# Reshaping a minibinder against an Acidovorax tail specific protease domain-containing protein

A methionine stood out at this binding site, its long, flexible side chain carried on a helical surface rich in small alanines. Beside that surface lay strands that mixed charged and nonpolar residues. The target was a tail specific protease domain-containing protein from an unclassified Acidovorax, and the sequence used may represent a single domain of it.

The target sequence: MATNLKTVLIVRDPDQDRYEAVMIGHPGAGFGLIGALVATADMHAKGSRLTEAIDVNKTTLRDRFEKVLAEKLQAQGYTTARLVLPKDVKEEDMLATARKMGVQADAVLCFRLNGGYVAAGPTSDYFPSVGVKVVLSDQLDKELYADTFSYGYTAPQSKAIHFTSDEQYRFSNIDTLISDPQKTRQGLIAGLDVLATQISLDLKRP

The starting minibinder, 77 residues long: GRRGLSRRERREELLAELIKEGRKFIILHKILKGDDSVTDEEIEEVYSDDDDSYNNFFVRRKISRKMLDLLDQLLSL

In silico complex, binder last:
């Protein structure tokens, strides 16, 4: 990794702030298209309820991740700036769009974040899960660093670097998830902080 | 042209697209469960050629959004 970088522009995923409520092995998935539609609608409704409960009048989890990552990089001697992209910018266009907006930096760090709660089966508790993809590019758009991370859930074929979730954050259903939104939010924050810490360690200046 | 399709023809086209996307949903959920019967062709149907982005939250979100969008279009006919 190049050791002469001083300034880093952090570019956030422009996607909507939405937290998923996912059930692996949802009963509907076994009943063809109609079952898949029912499962999709059910999980979408639960995700909407979760999102409303967590983010009412609070800083979004994407904003928190960005802030924590910036603070950790600053502690290592980087100067950081942030850039908010227009809505609907596609992932493949994030870097180019950031360059057109004219903020000068030695490197650009693009990240994508998703998260929510996952139940491993229809009778399993929900546990917190967070995924982050990061790409650091130099002034010539050369990729200096890229990785994908998961906290909590990971699929068998995933190549993401994985961290296990904190066992204290378990909820039997969507109603229990939304009944204690501070604890539910804390479960996701724990994952975000783990991933921000690991990314900052990967980018540590020698 | 497509603008000239009857309401019935548009419904049939939307249903075909929804069936295709629902199939991706079913295959993805088998993959997430670790089902060994999933073939390489089925995996390719769900994922793009970009294997280094095997973030299943992103893929699942895309499939789910498209299914809901197609359903909304069908209900609006």
């Amino acid at each position: 990794m190049a050791t002469n970088l001083k300034t880093v522009l952090i570019v956030r995923d422009p996607d909507q702030d939405r937290y998923e409520a996912v059930m692996i092995g949802h009963p509907g998935a076994g009943f063809g298209l109609i079952g898949a539609l029912v499962a999709t609608a059910d999980m979408h409704a639960k995700g909407s309820r979760l999102t409303e409960a967590i983010d009412v009048n609070k800083t979004t989890l994407r904003d928190r991740f960005e802030k924590v990552l910036a603070e950790k990089l600053q502690a290592q001697g980087y100067t950081t700036a942030r850039l908010v992209l227009p809505k609907d910018v596609k992932e493949e266009d994030m870097l180019a769009t950031a360059r057109k907006m004219g903020v000068q930096a030695d490197a650009v760090l693009c990240f994508r974040l998703n998260g929510g709660y996952v139940a491993a089966g229809p009778t399993s508790d929900y546990f917190p899960s967070v995924g982050v993809k990061v790409v650091l590019s130099d002034q010539l758009d050369k990729e200096l660093y890229a990785d994908t991370f998961s906290y909590g859930y990971t699929a068998p074929q995933s190549k993401a670097i994985h961290f296990t979730s904190d066992e204290q954050y378990r909820f039997s259903n969507i109603d229990t998830l939304i009944s204690d939104p501070q604890k539910t939010r804390q479960g996701l924050i724990a994952g975000l902080d783990v991933l921000a810490t690991q990314i900052s360690l990967d980018l540590k200046r020698p | 042209g497509r603008r000239g399709l009857s309401r019935r023809e548009r419904r049939e086209e939307l249903l075909a697209e929804l069936i295709k996307e629902g199939r991706k949903f079913i295959i993805l959920h088998k993959i997430l469960k670790g089902d060994d019967s999933v073939t390489d062709e089925e995996i390719e149907e769900v994922y793009s050629d970009d294997d280094d982005s095997y973030n299943n939250f992103f893929v699942r979100r895309k499939i789910s959004r498209k299914m809901l969008d197609l359903l909304d279009q069908l209900l609006s006919l």

All structures and binding effects described here were computed by a prediction model, and none was measured at the bench.

That methionine was the target's Met43. The binder's first helix met it with Phe25, while Leu18, Ile19 and Ile26 covered more of the helical surface and Leu32 reached the target's loops. On the binder's third helix, Phe57 and Phe58 lay against the strands, Arg60, Arg61 and Arg65 paired with acidic residues, and Met67 and Leu68 faced the helical surface. Each variant was built on the best design so far, which we will call the template, and every substitution was in the binder.

## Arg65His

We begin in the third helix, where Arg65His left predicted binding about the same. The arginine had formed a salt bridge with target Asp15, whereas histidine only grazed target Arg18, Glu20 and His44. That bridge was apparently dispensable, and the starting design remained the template.

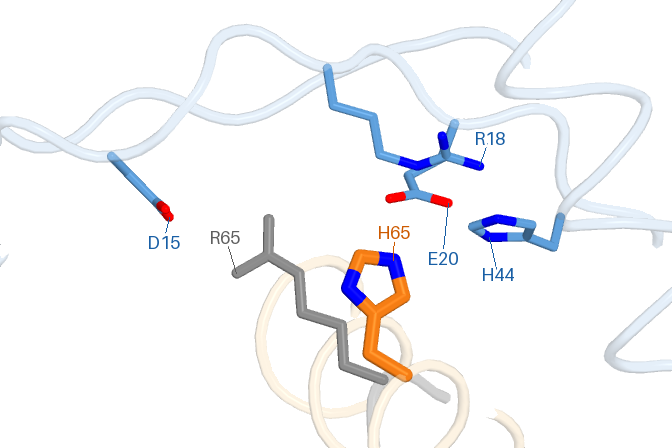
Arg65His, with the old side chain in gray, the new one in orange, and target Asp15, Arg18, Glu20 and His44 in blue. These views use one predicted model apiece and draw its polar contacts as dashes; the text follows the consensus of the predictions, so the two can differ.

## His29Phe

In the first helix, His29Phe made predicted binding stronger. Histidine had only skimmed the target, but phenylalanine settled against its Ile24, Ala29 and Met43, and binder Phe57 also gained contact with target Gly115. A nonpolar ring probably suited this greasy patch better than a polar one. This variant became the template.

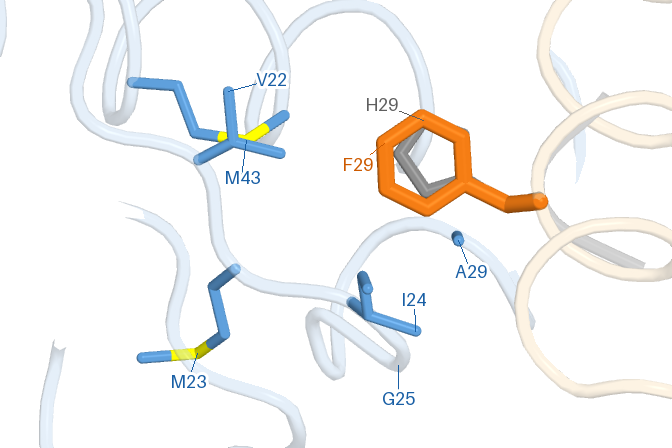
His29Phe among target Ile24, Ala29 and Met43.

## Arg61Asn

The predicted effect of Arg61Asn, in the third helix, was negative. Despite lying near the target's like-charged Arg62, the arginine had formed salt bridges with target Asp15 and Glu20 and hydrogen bonds with Asn114 and the Gln16 backbone. Asparagine merely rested against Glu20, presumably too short and too neutral to sustain that network. The template kept its arginine.

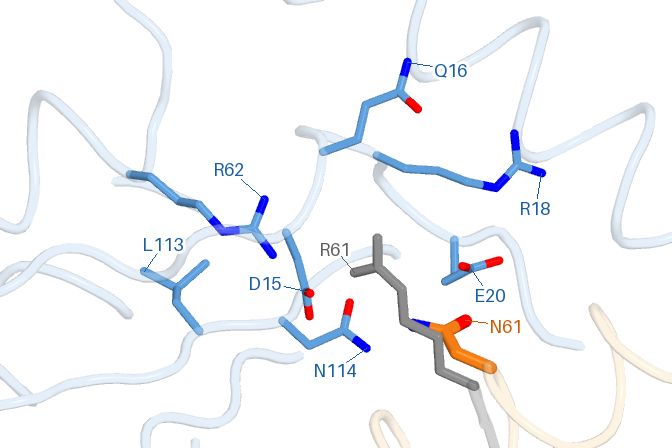
Arg61Asn with target Asp15, Gln16, Glu20, Arg62 and Asn114.

## Met67Ala

Further along that helix, Met67Ala was predicted to destabilize the complex severely. Methionine had lain against target Ala36 and Leu37, and with alanine the binder could no longer be placed reliably. There were therefore no new contacts to interpret, although the result suggested that a methyl group could not replace this hydrophobic support. Met67 stayed.

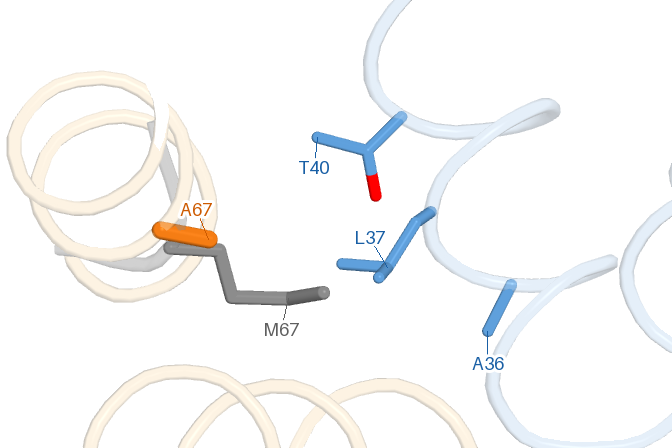
Met67Ala opposite target Ala36, Leu37 and Thr40.

## Ser53Gly

Ser53Gly, in the loop before the third helix, had an essentially neutral predicted effect. Serine had hydrogen bonded to target Thr148 and, backbone to backbone, to Lys159. Glycine made only glancing contact, while binder Asp52 gained a salt bridge with target Arg112, perhaps offsetting the loss. The template did not change.

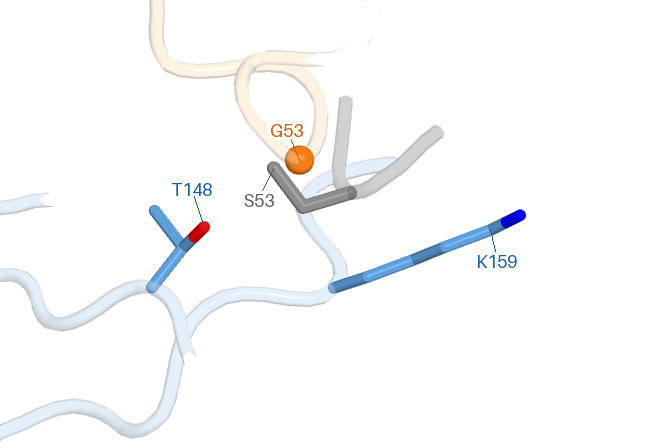
Ser53Gly beside target Thr148 and Lys159.

## Asn56Pro

At the start of the third helix, Asn56Pro made little difference to predicted binding. Proline kept asparagine's contact with target Ala155 and added Tyr153, but binder Phe57 and Phe58 each lost a little packing. A helix's first turn often accommodates proline, which may explain the tolerance. The substitution was not carried forward.

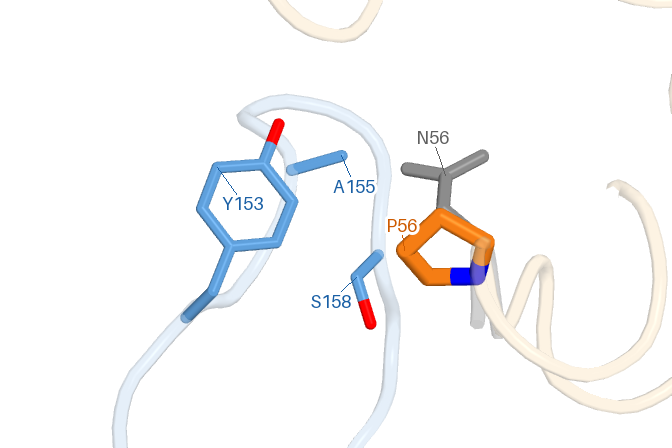
Asn56Pro near target Tyr153, Ala155 and Ser158.

## Ile26Leu, Phe58Leu and Arg61Lys

Predicted binding was weaker when Ile26Leu, Phe58Leu and Arg61Lys came together. In the first helix, Leu26 extended its contact from target Gly32 to Ala29 and Ala36. In the third, Leu58 gave up most of phenylalanine's packing on the strands, and Lys61 kept the bridge to target Asp15 but lost Glu20 and the hydrogen bonds. Positive charge alone may not have replaced arginine's branched tip, though no single substitution could be blamed. All were dropped.

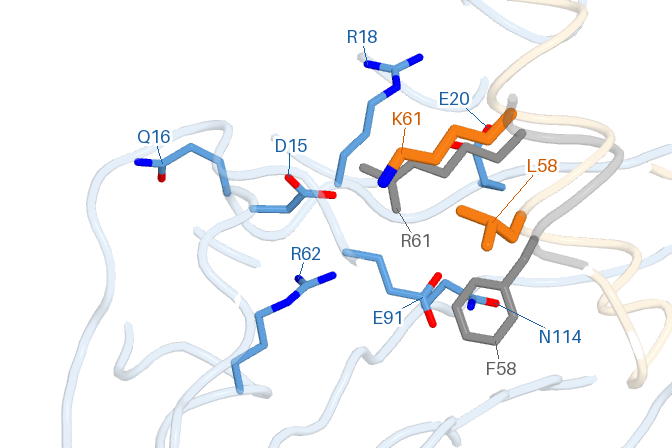
Arg61Lys and Phe58Leu with target Asp15, Glu20, Glu91 and Asn114.

## Phe57Tyr, Met67Phe and Leu71Phe

Combining Phe57Tyr, Met67Phe and Leu71Phe in the third helix had a strongly negative predicted effect. Phe57 had nestled against target Glu20, Asn114, Gly115 and Val118, but tyrosine found no lasting contact. Both new phenylalanines touched target Leu37, and the binder as a whole shifted. The added hydroxyl, the extra bulk or both might have displaced it, and the template was retained.

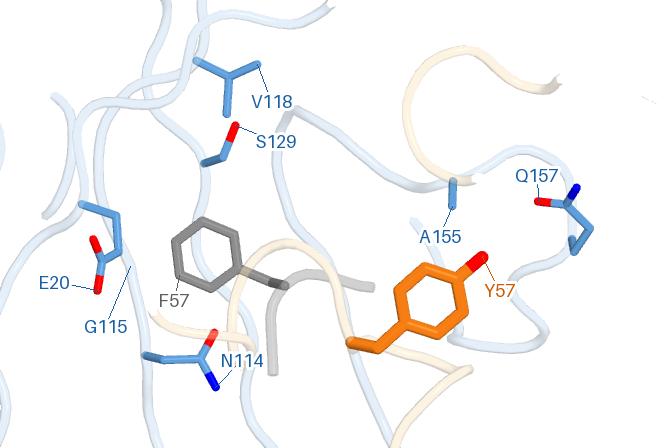
Phe57Tyr with target Glu20, Asn114, Gly115 and Val118.

## Ile43Ser, Arg60Met and Arg61Ser

Together, Ile43Ser, Arg60Met and Arg61Ser were predicted to destabilize the complex. Binder position 43, in the second helix, had hardly been involved. Met60 stayed on target Val22 but lost the salt bridge to Glu20, and Ser61 reduced arginine's network to hydrogen bonding with Glu20. Lost charge pairing was a plausible cause, consistent with Arg61Asn, and the variant was set aside.

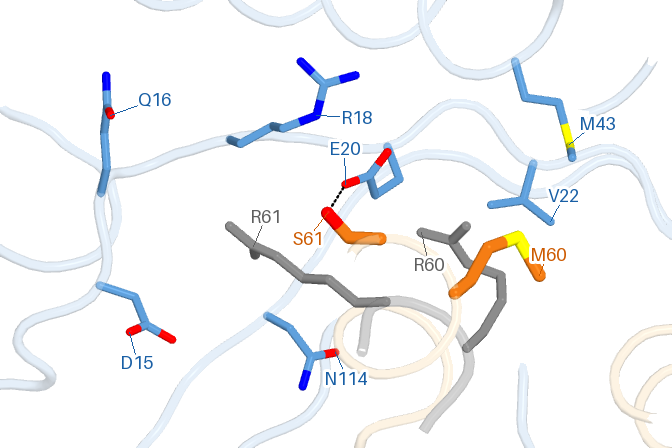
Arg61Ser and Arg60Met facing target Asp15, Glu20 and Val22.

## Phe25Ile

Back in the first helix, Phe25Ile weakened predicted binding. The ring had spread over target Ala29, Ala36, Ala39 and Met43, whereas isoleucine only brushed Ala36. Alanines leave room for a large partner, and the shorter, branched side chain probably could not fill it. The template kept Phe25.

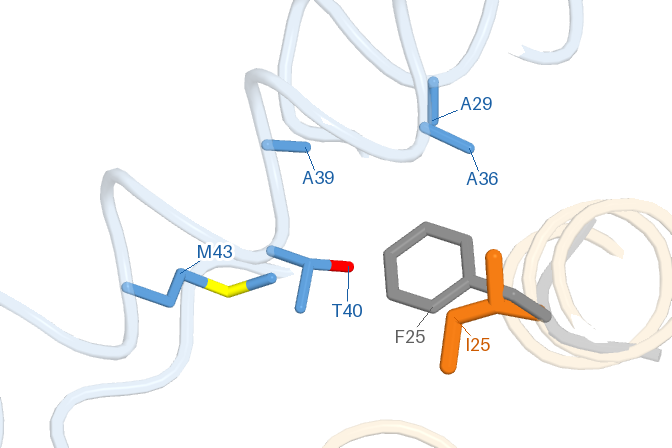
Phe25Ile over target Ala29, Ala36, Ala39 and Met43.

## Asn55Asp

With the loop substitution Asn55Asp, predicted binding held about level. These similarly shaped side chains both leaned on target Thr148, so the added charge seemed to matter little. Binder Arg61 lost its hydrogen bond to the target's Gln16 backbone at no evident cost. Asparagine remained in the template.

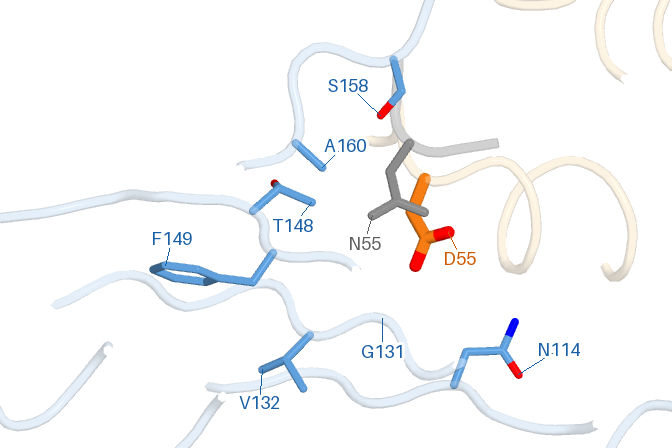
Asn55Asp near target Asn114 and Thr148.

## Ile19Glu, Phe58Tyr and Arg65Asp

The variant carrying Ile19Glu, Phe58Tyr and Arg65Asp was predicted to stabilize the complex. In the first helix, Glu19 pressed against target Leu33, which isoleucine had scarcely reached in the template. Binder Leu18 also gained Leu33, and binder Phe57 gained target Val22. Yet Tyr58 lost the packing on the strands and Asp65 lost the bridge to target Asp15, leaving neither with a consistent partner.

These contacts did not readily explain the gain, and no substitution could be credited alone. All three entered the new template.

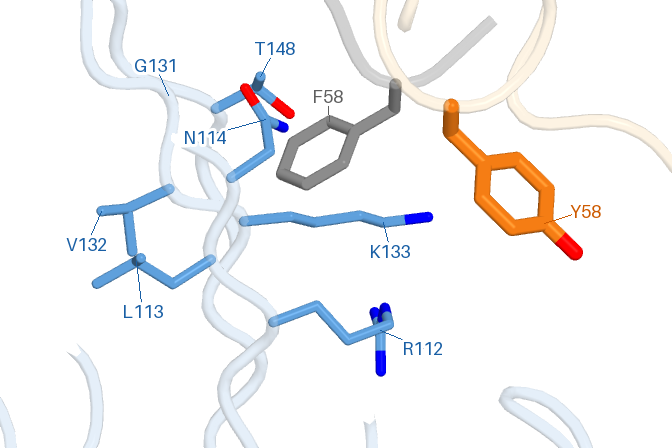
Phe58Tyr beside target Arg112, Asn114, Val132 and Lys133.

## Phe29Thr, Ile31Asn and Leu32Phe

Phe29Thr, Ile31Asn and Leu32Phe, all in the first helix, gave weaker predicted binding. Thr29 held on to target Ala29 but lost Ile24 and Met43. Asn31 gained a hydrogen bond to target Gln157, while Phe32 kept its backbone hydrogen bond to target Tyr153 but no longer packed against it. Shrinking the side chain at position 29 may have contributed, though it was not tested alone. None was kept.

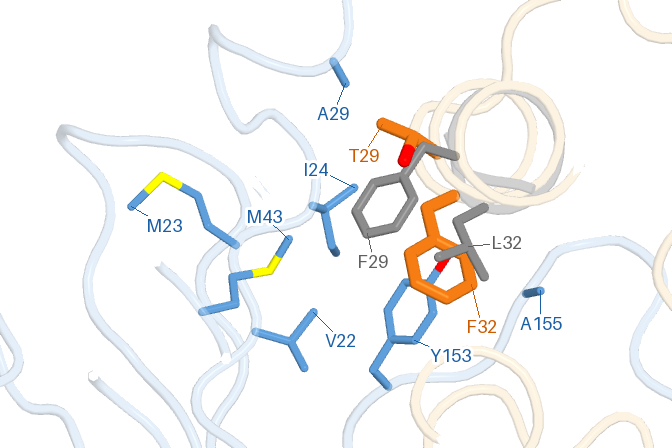
Leu32Phe and Phe29Thr with target Ile24, Ala29, Met43 and Tyr153.

## Gly22Met

For Gly22Met, also in the first helix, the predicted effect was negative. Glycine had sat just within reach of target Leu33 and Ala36. Methionine engaged Leu33, but binder Leu18 lost both Leu33 and Leu37, even as binder Ile26 gained some packing. The larger side chain seemed to disturb how the helix was seated, and glycine stayed.

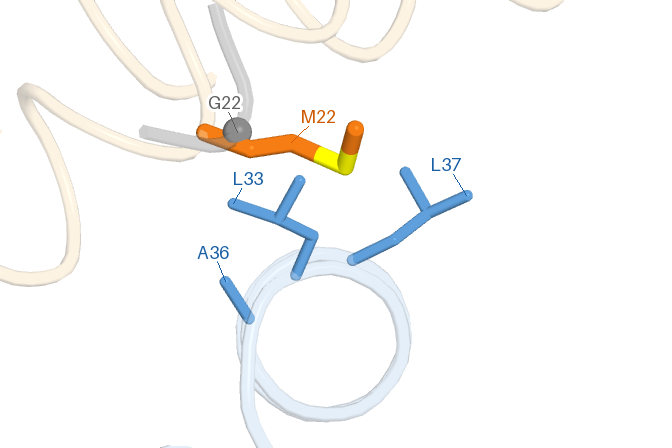
Gly22Met opposite target Leu33, Ala36 and Leu37.

## Arg60Tyr

In the third helix, Arg60Tyr had a positive predicted effect. Arginine had formed a salt bridge with target Glu20 and touched Val22, while tyrosine lay against both and extended to Met43. Binder Phe57 also gained target Gly115 and Gly116, and binder Arg61 hydrogen bonded to the target's Arg18 backbone.

Recall that methionine here, in a combined variant, had reached only Val22. A broad ring spanning strand and helix was apparently worth more than the charge pair. This variant became the template.

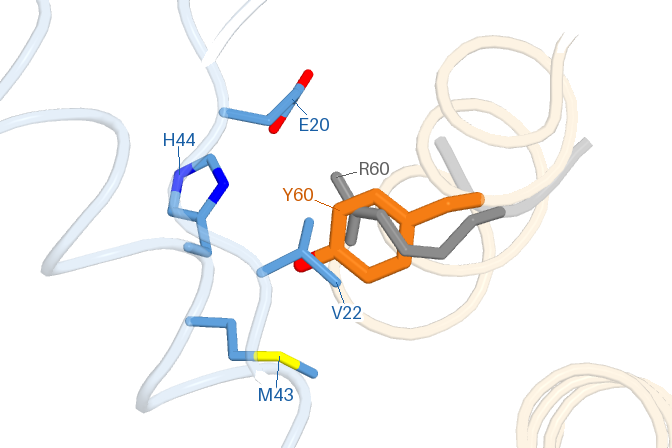
Arg60Tyr among target Glu20, Val22, Met43 and His44.

## Phe29Tyr, Tyr54Glu and Tyr58Phe

Predicted binding was far weaker with Phe29Tyr, Tyr54Glu and Tyr58Phe. Tyr29 remained well packed and hydrogen bonded to the target's Met23 backbone, and Phe58 regained contact with the strands. In the loop, however, Tyr54 had rested on target Lys133 and Thr148, whereas Glu54 lost that packing and sat near target Glu91. Charge repulsion or the cost of burying a hydroxyl at position 29 could have been responsible. The template stood.

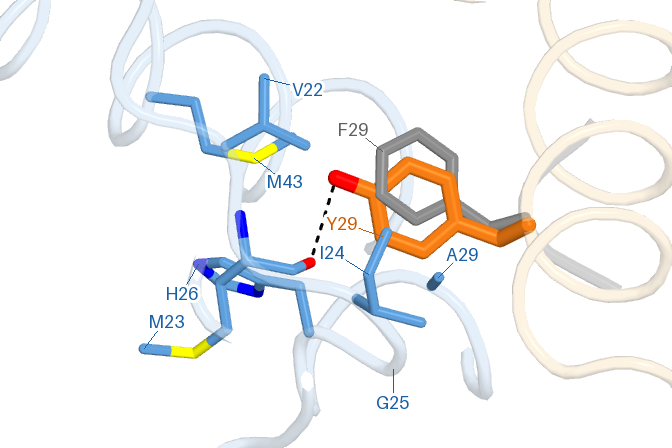
Phe29Tyr with target Met23, Ile24, Ala29 and Met43.

## Phe25Met

Phe25Met was predicted to destabilize the complex. In this template the first-helix ring had covered target Ala29, Ala36, Ala39, Thr40 and Met43, but methionine made only faint contact with Thr40. As with isoleucine, hydrophobicity without a flat, wide shape seemed insufficient, and phenylalanine was retained.

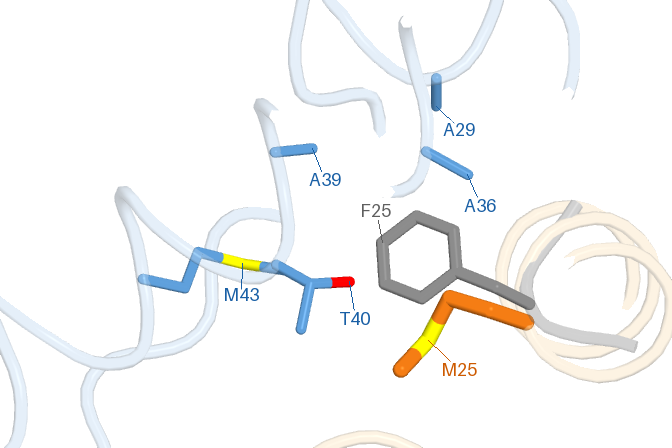
Phe25Met over target Ala36, Ala39, Thr40 and Met43.

## Arg3Glu, Phe25Leu and Asn55Phe

The joint predicted effect of Arg3Glu, Phe25Leu and Asn55Phe was negative. Position 3, near the binder's amino terminus, had no regular contact before or after. In the loop, Phe55 traded a hydrogen bond with target Asn114 for broad packing across the strands, while Leu25 kept only target Ala36. Given the earlier variants at position 25, losing that ring was the likeliest cause, and the value of Phe55 stayed unresolved. The variant was not adopted.

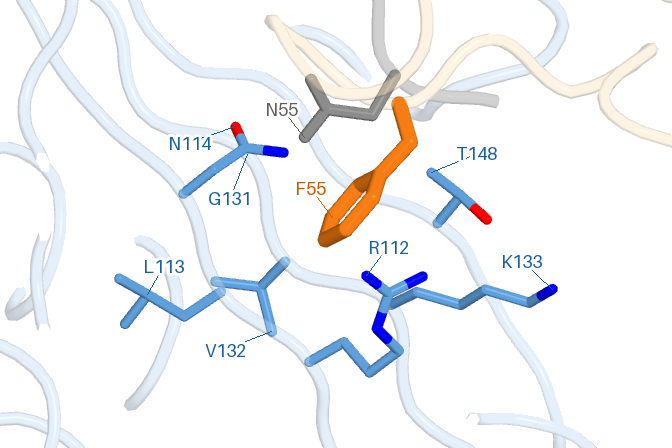
Asn55Phe against target Arg112, Asn114, Gly131, Lys133 and Thr148.

## The resulting design and what this target asked of it

The best design overall was the Arg60Tyr variant, which also carried His29Phe, Ile19Glu, Phe58Tyr and Arg65Asp. Its predicted binding was far stronger than that of the starting design, and its interface was modelled with confidence.

The final sequence: GRRGLSRRERREELLAELEKEGRKFIILFKILKGDDSVTDEEIEEVYSDDDDSYNNFYVYRKISDKMLDLLDQLLSL

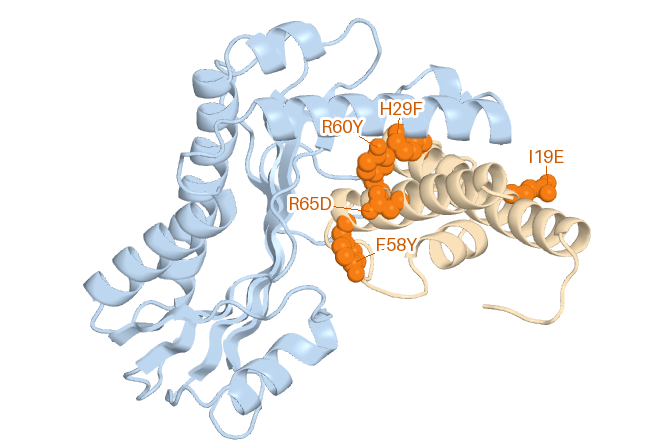
The final complex, with the target in pale blue, the binder in pale orange and side chains that differ from the start as orange spheres.

So we return to target Met43, around which the predictions favored aromatic rings. Binder Phe25 covered the neighboring alanines, Phe29 reached across to target Ile24, and Tyr60 extended to target Glu20 and Val22. They also favored methionine at binder position 67, against target Ala36 and Leu37, and arginine at 61, paired with target Glu20.

The best design kept Phe57 on the strands, Tyr54 on target Lys133 and Thr148, and leucines at 18, 32 and 68, although none of these was tested alone. Its Asp65 paired with target Arg18, but that position appeared tolerant, as did 53, 55 and 56 toward the single substitutions tried.

The predictions argued against nonaromatic replacements at 25, added bulk at 22, alanine at 67 and short neutral side chains at 61. More tentatively, combined variants cautioned against an acid at 54, a hydroxyl at 29 or 57, and rings at 67 and 71. Above all, they favored broad, mostly nonpolar side chains that filled the space around the target's methionine without dislodging their neighbors.